Helical minibinder variants against a C2 domain of rat synaptotagmin-5

A phenylalanine in a surface loop is the landmark of this site on the C2 domain of rat synaptotagmin-5, the target of a 92-residue minibinder. Every structure and effect on binding described here was predicted by computer, not measured.

Target sequence: QLGRLQYSLDYDFQTGQLLVGILQAEGLAALDLGGSSDPYVSVYLLPDKRRRHETKVHRQTLNPHFGETFAFKVPYVELGGRVLVMAVYDFDRFSRNDAIGEVRVPMSSVNLGRPVQAWR

Starting binder: SDGLSLEERKAAMRAELLDGMRYHFPRMLRYQAKNAGKKEGLDEQLEANIASMRAYIVNRWRAEFGDEGVDEVERQFDEEEAKFRRKLAALQ

That phenylalanine, Phe13, initially lay against binder His24 and Met28 from helix 1 and Asn49, Met53 and Tyr56 from helix 2. The binder also reached the target's Tyr76 and its loop from Asn111 to Pro115.

Design 1. Arg27→Tyr, in helix 1, was predicted to destabilize the complex. The arginine had only grazed target Gln14, and the variant could not be placed reliably, so the contacts left the loss unexplained. The starting binder was kept.

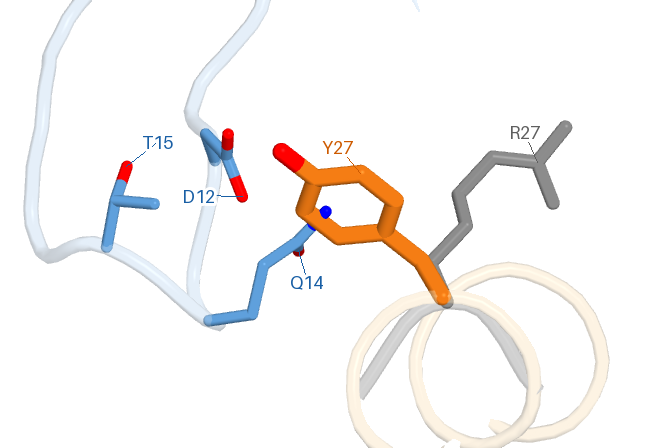
Arg27→Tyr laid onto the earlier pose, with the old side chain gray, the new one orange, and target Asp12, Gln14 and Thr15 blue. Throughout, dashed lines are the polar contacts of just the one model drawn; some don't hold up in repeat predictions, and the text doesn't count them.

Design 2. Ser52→Leu/Met53→Leu, in helix 2, was predicted to stabilize the complex greatly. Leu53 still rested on target Phe13, while Leu52 added Val77 to serine's light contacts with Phe13 and Tyr76. Binder Arg27 gained a salt bridge to target Asp10, and both it and His24 gained hydrogen bonds to the target backbone. A better hydrophobic fit may have reseated the helices, though neither edit was isolated. Both were carried forward.

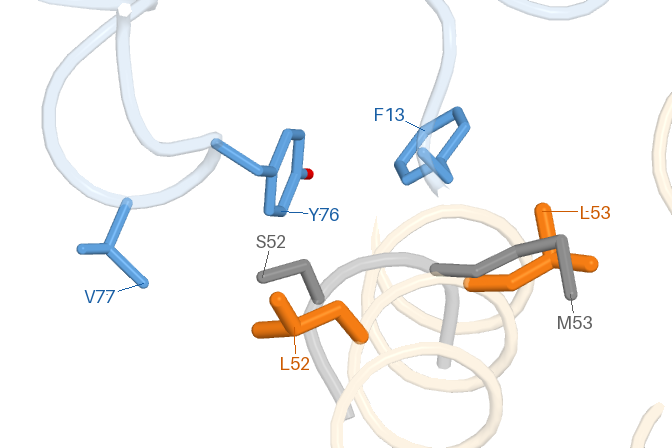
Ser52→Leu/Met53→Leu beside target Phe13, Tyr76 and Val77.

Design 3. Asn49→Asp/Leu53→Arg strongly destabilized the modelled complex relative to the best design so far. Both original residues had lain against target Phe13. No trustworthy pose emerged, but burying charges beside that ring would plausibly be costly.

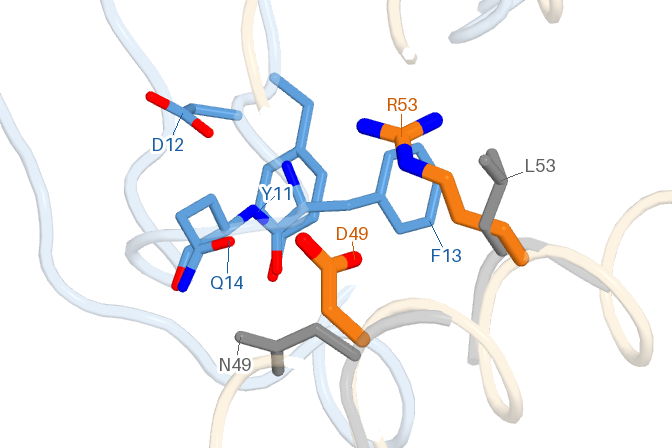
Asn49→Asp/Leu53→Arg overlaid on the earlier pose near target Asp12, Phe13 and Gln14.

Design 4. Glu16→Ile/Leu46→Asp left predicted stability about the same and was not kept. Ile16 in helix 1 gave up a hydrogen bond to target Asn111, while Asp46 in helix 2 made one to target Gln14, perhaps an even trade.

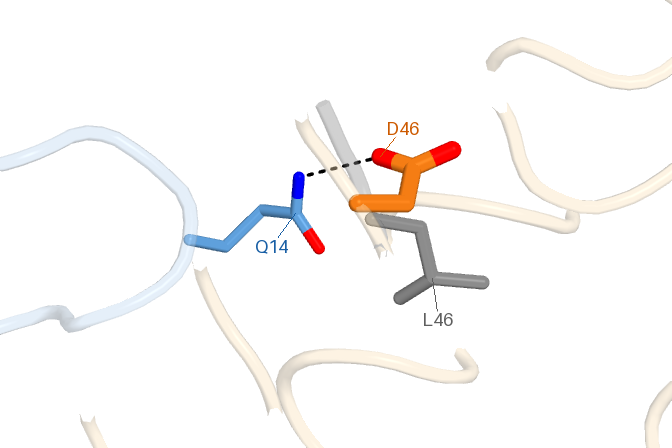
Leu46→Asp next to target Gln14.

Design 5. Tyr23→Gln/Arg60→Phe was predicted to destabilize the complex severely. Tyr23 in helix 1 had covered target Arg114 and Pro115 and hydrogen-bonded to Asp10; Arg60 in helix 2 had bonded to target Asn111. With paired edits and no dependable pose, the blame could not be divided.

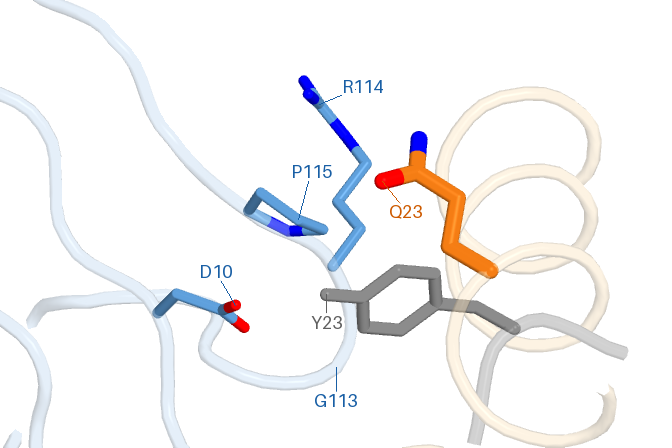
Tyr23→Gln with target Asp10, Arg114 and Pro115.

Design 6. His24→Val brought a large predicted destabilization. Histidine had fitted against target Phe13 and Gly113 and hydrogen-bonded to the backbone of Leu112 and Gly113. The variant's placement was uncertain, but valine's short, nonpolar side chain cannot supply such bonds.

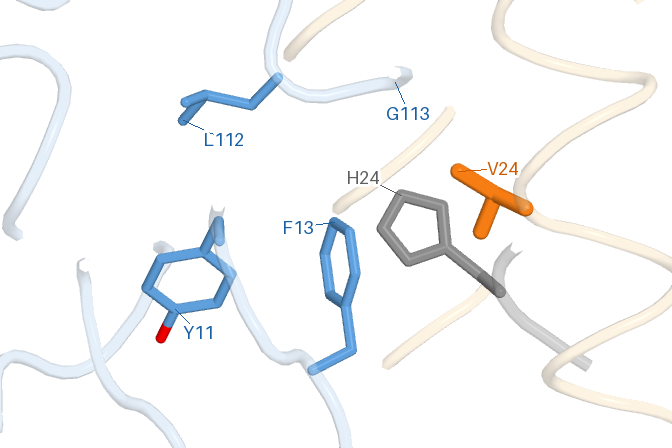
His24→Val among target Phe13, Leu112 and Gly113.

Design 7. Asn49→Ala was predicted to stabilize the complex. Alanine still touched target Gln14 but lost the bond to its backbone and the contact with Phe13. Binder Gln32 and Gln45 now hydrogen-bonded to target Gln14, suggesting that a smaller side chain let its neighbors engage. This became the best design so far.

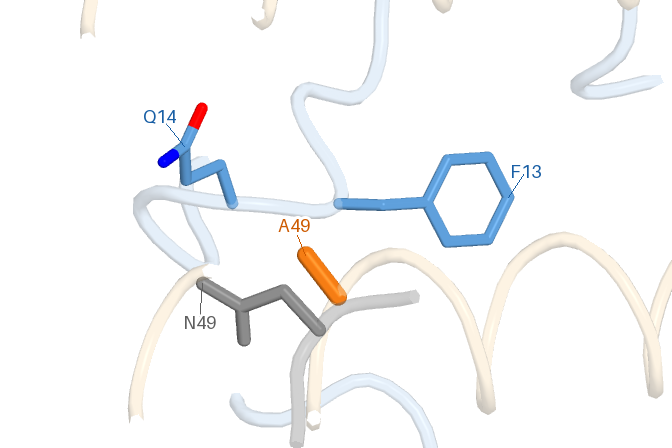
Asn49→Ala beside target Phe13 and Gln14.

Design 8. Gly20→Leu/Leu52→Val destabilized the computed complex. Leu20 in helix 1 pressed on target Gly113 and Arg114, and Val52 met target Phe13 as well as Tyr76. However, binder His24 lost its bond to target Leu112, and binder Asp19 its packing against target Arg114. Bulk replacing glycine may have disturbed that loop's fit, though valine could also have contributed.

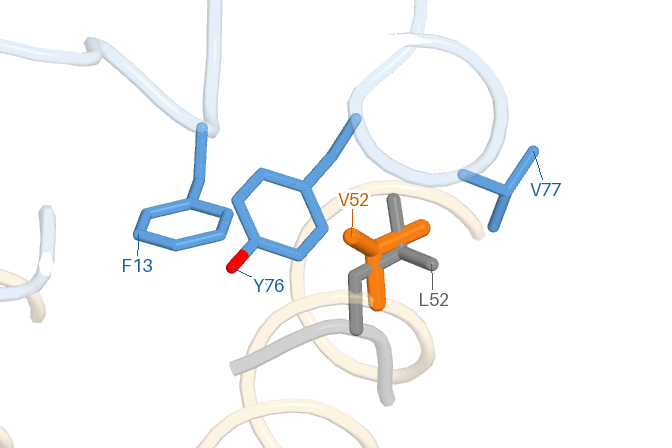
Leu52→Val with target Phe13, Tyr76 and Val77.

Design 9. Tyr56→Ile/Arg60→His was predicted to destabilize the complex sharply. Tyrosine had hydrogen-bonded to target Asn111 and the backbone of Leu112 and Gly113; isoleucine retained only nonpolar contacts with Phe13 and Tyr76. His60 touched target Asn111 without arginine's hydrogen bond. Both edits thus removed polar links to one loop, probably the source of the loss.

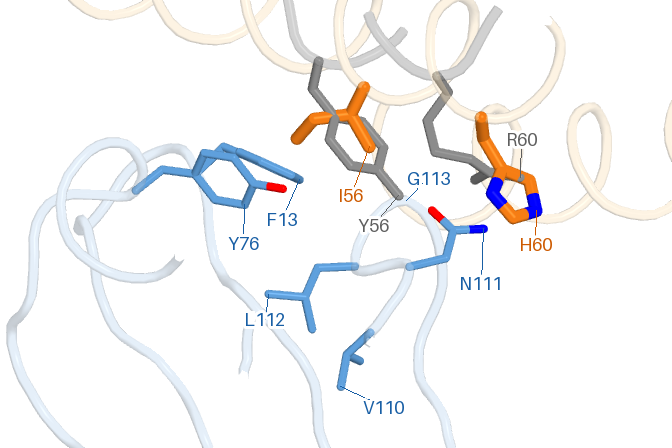
Tyr56→Ile/Arg60→His near target Phe13, Tyr76 and Asn111 to Gly113.

Design 10. Tyr56→Leu destabilized the predicted complex. Leucine kept the packing against target Phe13, Tyr76 and Leu112 but made none of tyrosine's hydrogen bonds. Hydrophobic contact alone was apparently an incomplete substitute for a ring tipped with a hydroxyl.

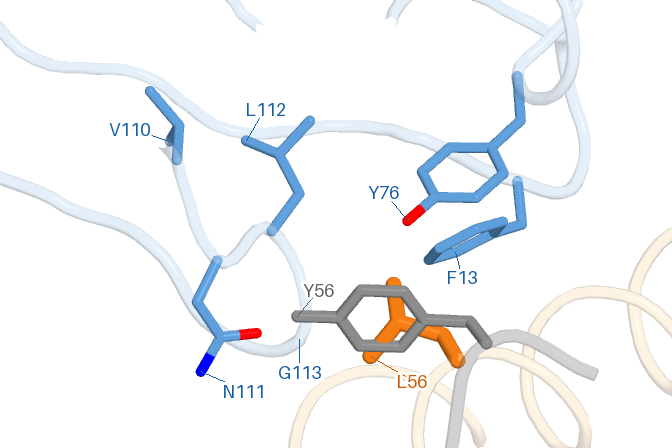
Tyr56→Leu among target Phe13, Tyr76, Leu112 and Gly113.

Design 11. Gly20→Ser/His24→Gln made little difference to computed stability and was set aside. Serine sat more snugly on target Gly113 than glycine had. Glutamine preserved the contact with target Phe13 and the backbone bond to Gly113, a polar role unavailable to valine.

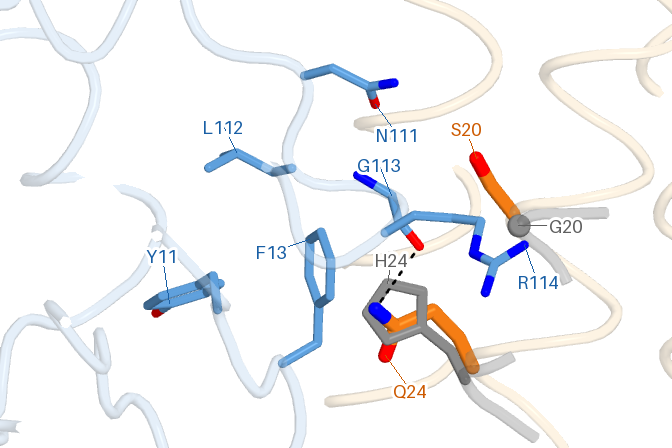
Gly20→Ser/His24→Gln beside target Phe13, Leu112 and Gly113.

Design 12. Ala49→Leu/Arg60→Ser was predicted to destabilize the complex greatly. Alanine had nestled against target Gln14, and arginine had bonded to target Asn111. Leucine may have crowded the Gln14 loop, but there was no reliable structure to check this against.

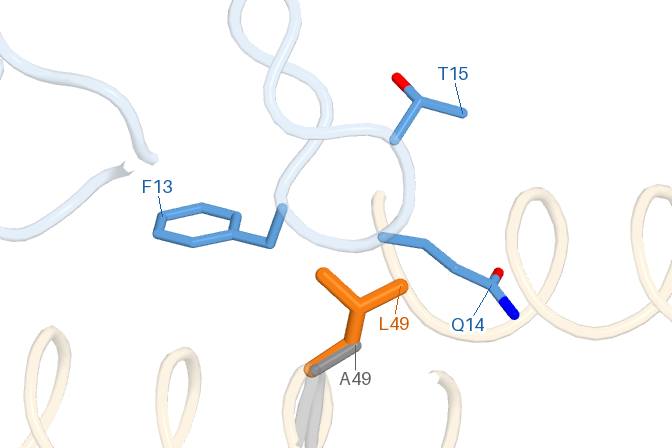
Ala49→Leu superimposed on the earlier pose, with target Phe13, Gln14 and Thr15.

Design 13. Asp19→Glu/Gly20→Asp destabilized the modelled complex. The salt bridge to target Arg114 moved from binder position 19 to 20, leaving Glu19 hardly in contact. The placement of the charge, or the space left by glycine, may have mattered more than simply having a bridge.

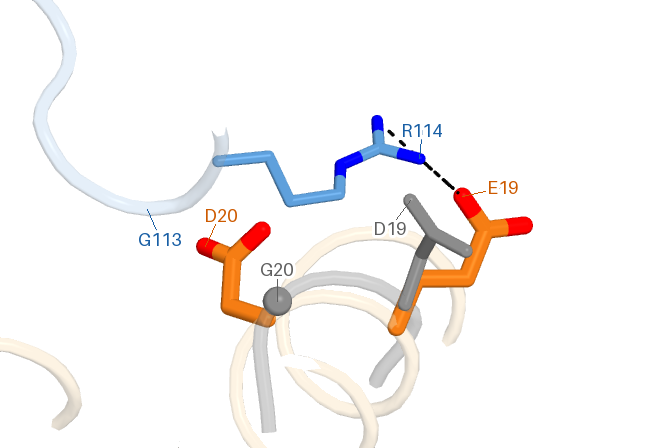
Asp19→Glu/Gly20→Asp next to target Gly113 and Arg114.

Design 14. Arg60→Gln was predicted to leave stability essentially unchanged and was not adopted. The hydrogen bond to target Asn111 vanished at no evident cost. This hinted that the partner edits drove the losses in designs 5, 9 and 12, although each put a different residue at binder position 60.

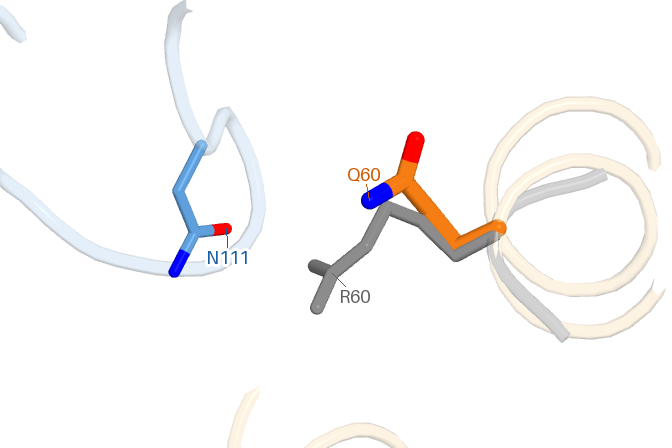
Arg60→Gln near target Asn111.

Design 15. Leu52→Phe/Asn59→Asp, in helix 2, was predicted to stabilize the complex. Where leucine had rested on target Tyr76, the broader ring spanned Pro75, Tyr76 and Val77. Asp59 hydrogen-bonded to target Tyr76 from a position previously without a lasting contact. Either edit could have supplied the gain, and both entered the best design so far.

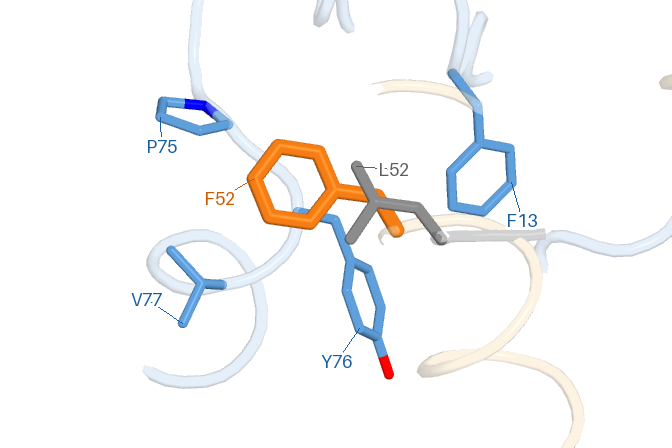
Leu52→Phe with target Pro75, Tyr76 and Val77.

Design 16. Tyr23→Glu destabilized the computed complex. Glutamate kept the contact with target Pro115 but, despite its complementary charge, lost Arg114, whose salt bridge to binder Asp19 also disappeared. The flat ring had probably helped hold that arginine in place.

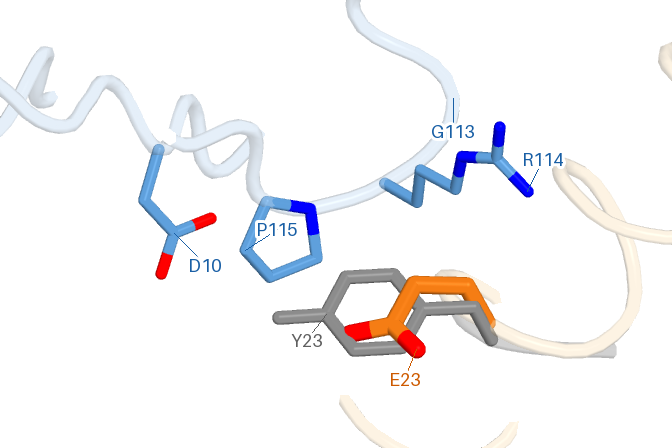
Tyr23→Glu beside target Asp10, Arg114 and Pro115.

Design 17. His24→Gln, this time alone, was predicted to destabilize the complex. Glutamine added backbone bonds to target Tyr11 and Gly113 but stopped packing against Gly113, while binder Ala55 and Asp59 lost hold of target Tyr76. The contrast with design 11 might reflect the absence of binder Ser20 or the altered helix 2.

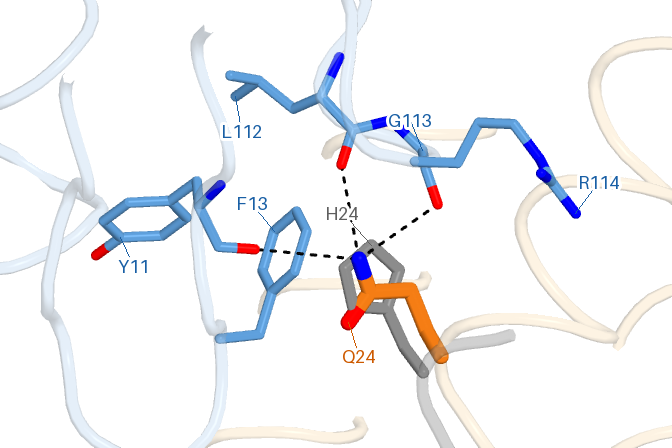
His24→Gln among target Tyr11, Phe13, Leu112 and Gly113.

Design 18. Phe52→Gln left predicted stability roughly level and was not retained. Glutamine lost target Pro75 but still lay along Tyr76 and Val77 and hydrogen-bonded to their backbone, which may have compensated for the ring.

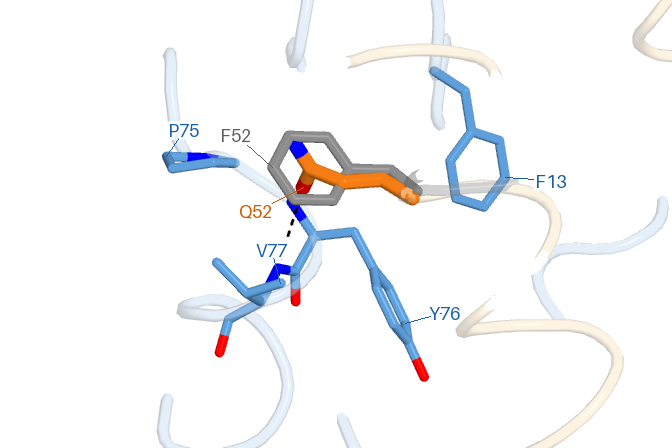
Phe52→Gln near target Pro75, Tyr76 and Val77.

The best overall was design 15, predicted to form a far more stable complex than the start, from which it differed by Asn49→Ala/Ser52→Phe/Met53→Leu/Asn59→Asp.

Final binder: SDGLSLEERKAAMRAELLDGMRYHFPRMLRYQAKNAGKKEGLDEQLEAAIAFLRAYIVDRWRAEFGDEGVDEVERQFDEEEAKFRRKLAALQ

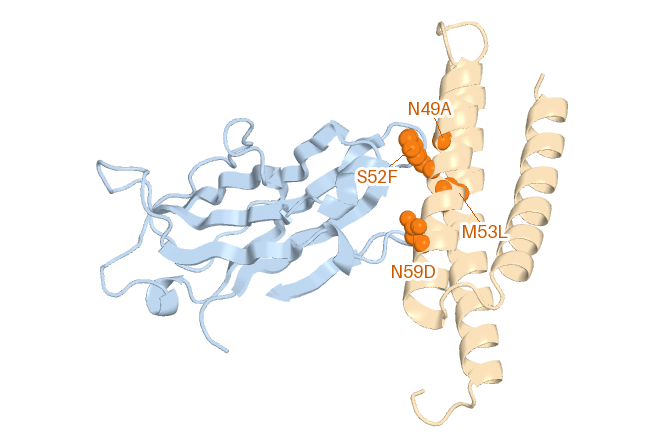
The final complex, with the target pale blue, the binder pale orange and side chains changed from the start as orange spheres.

Around target Phe13 and Gln14, the predictions favored a nonpolar binder surface, with leucine at 53 and a small alanine at 49. Along the target's Asn111 to Pro115 loop, they favored binder Tyr56 and His24, which combined packing with backbone hydrogen bonds, plus an aromatic Tyr23 and acidic Asp19 against target Arg114. Binder Arg27 was best kept, ending up paired with target Asp10 and Asp12. Near target Tyr76, phenylalanine or glutamine served at binder position 52 alongside Asp59, while position 60 tolerated glutamine.

The predictions argued against aliphatic replacements at binder positions 24 and 56 and against removing the ring at 23. On the weaker evidence of paired edits, they also disfavored charges facing target Phe13 and bulky or acidic residues at binder positions 20 and 49.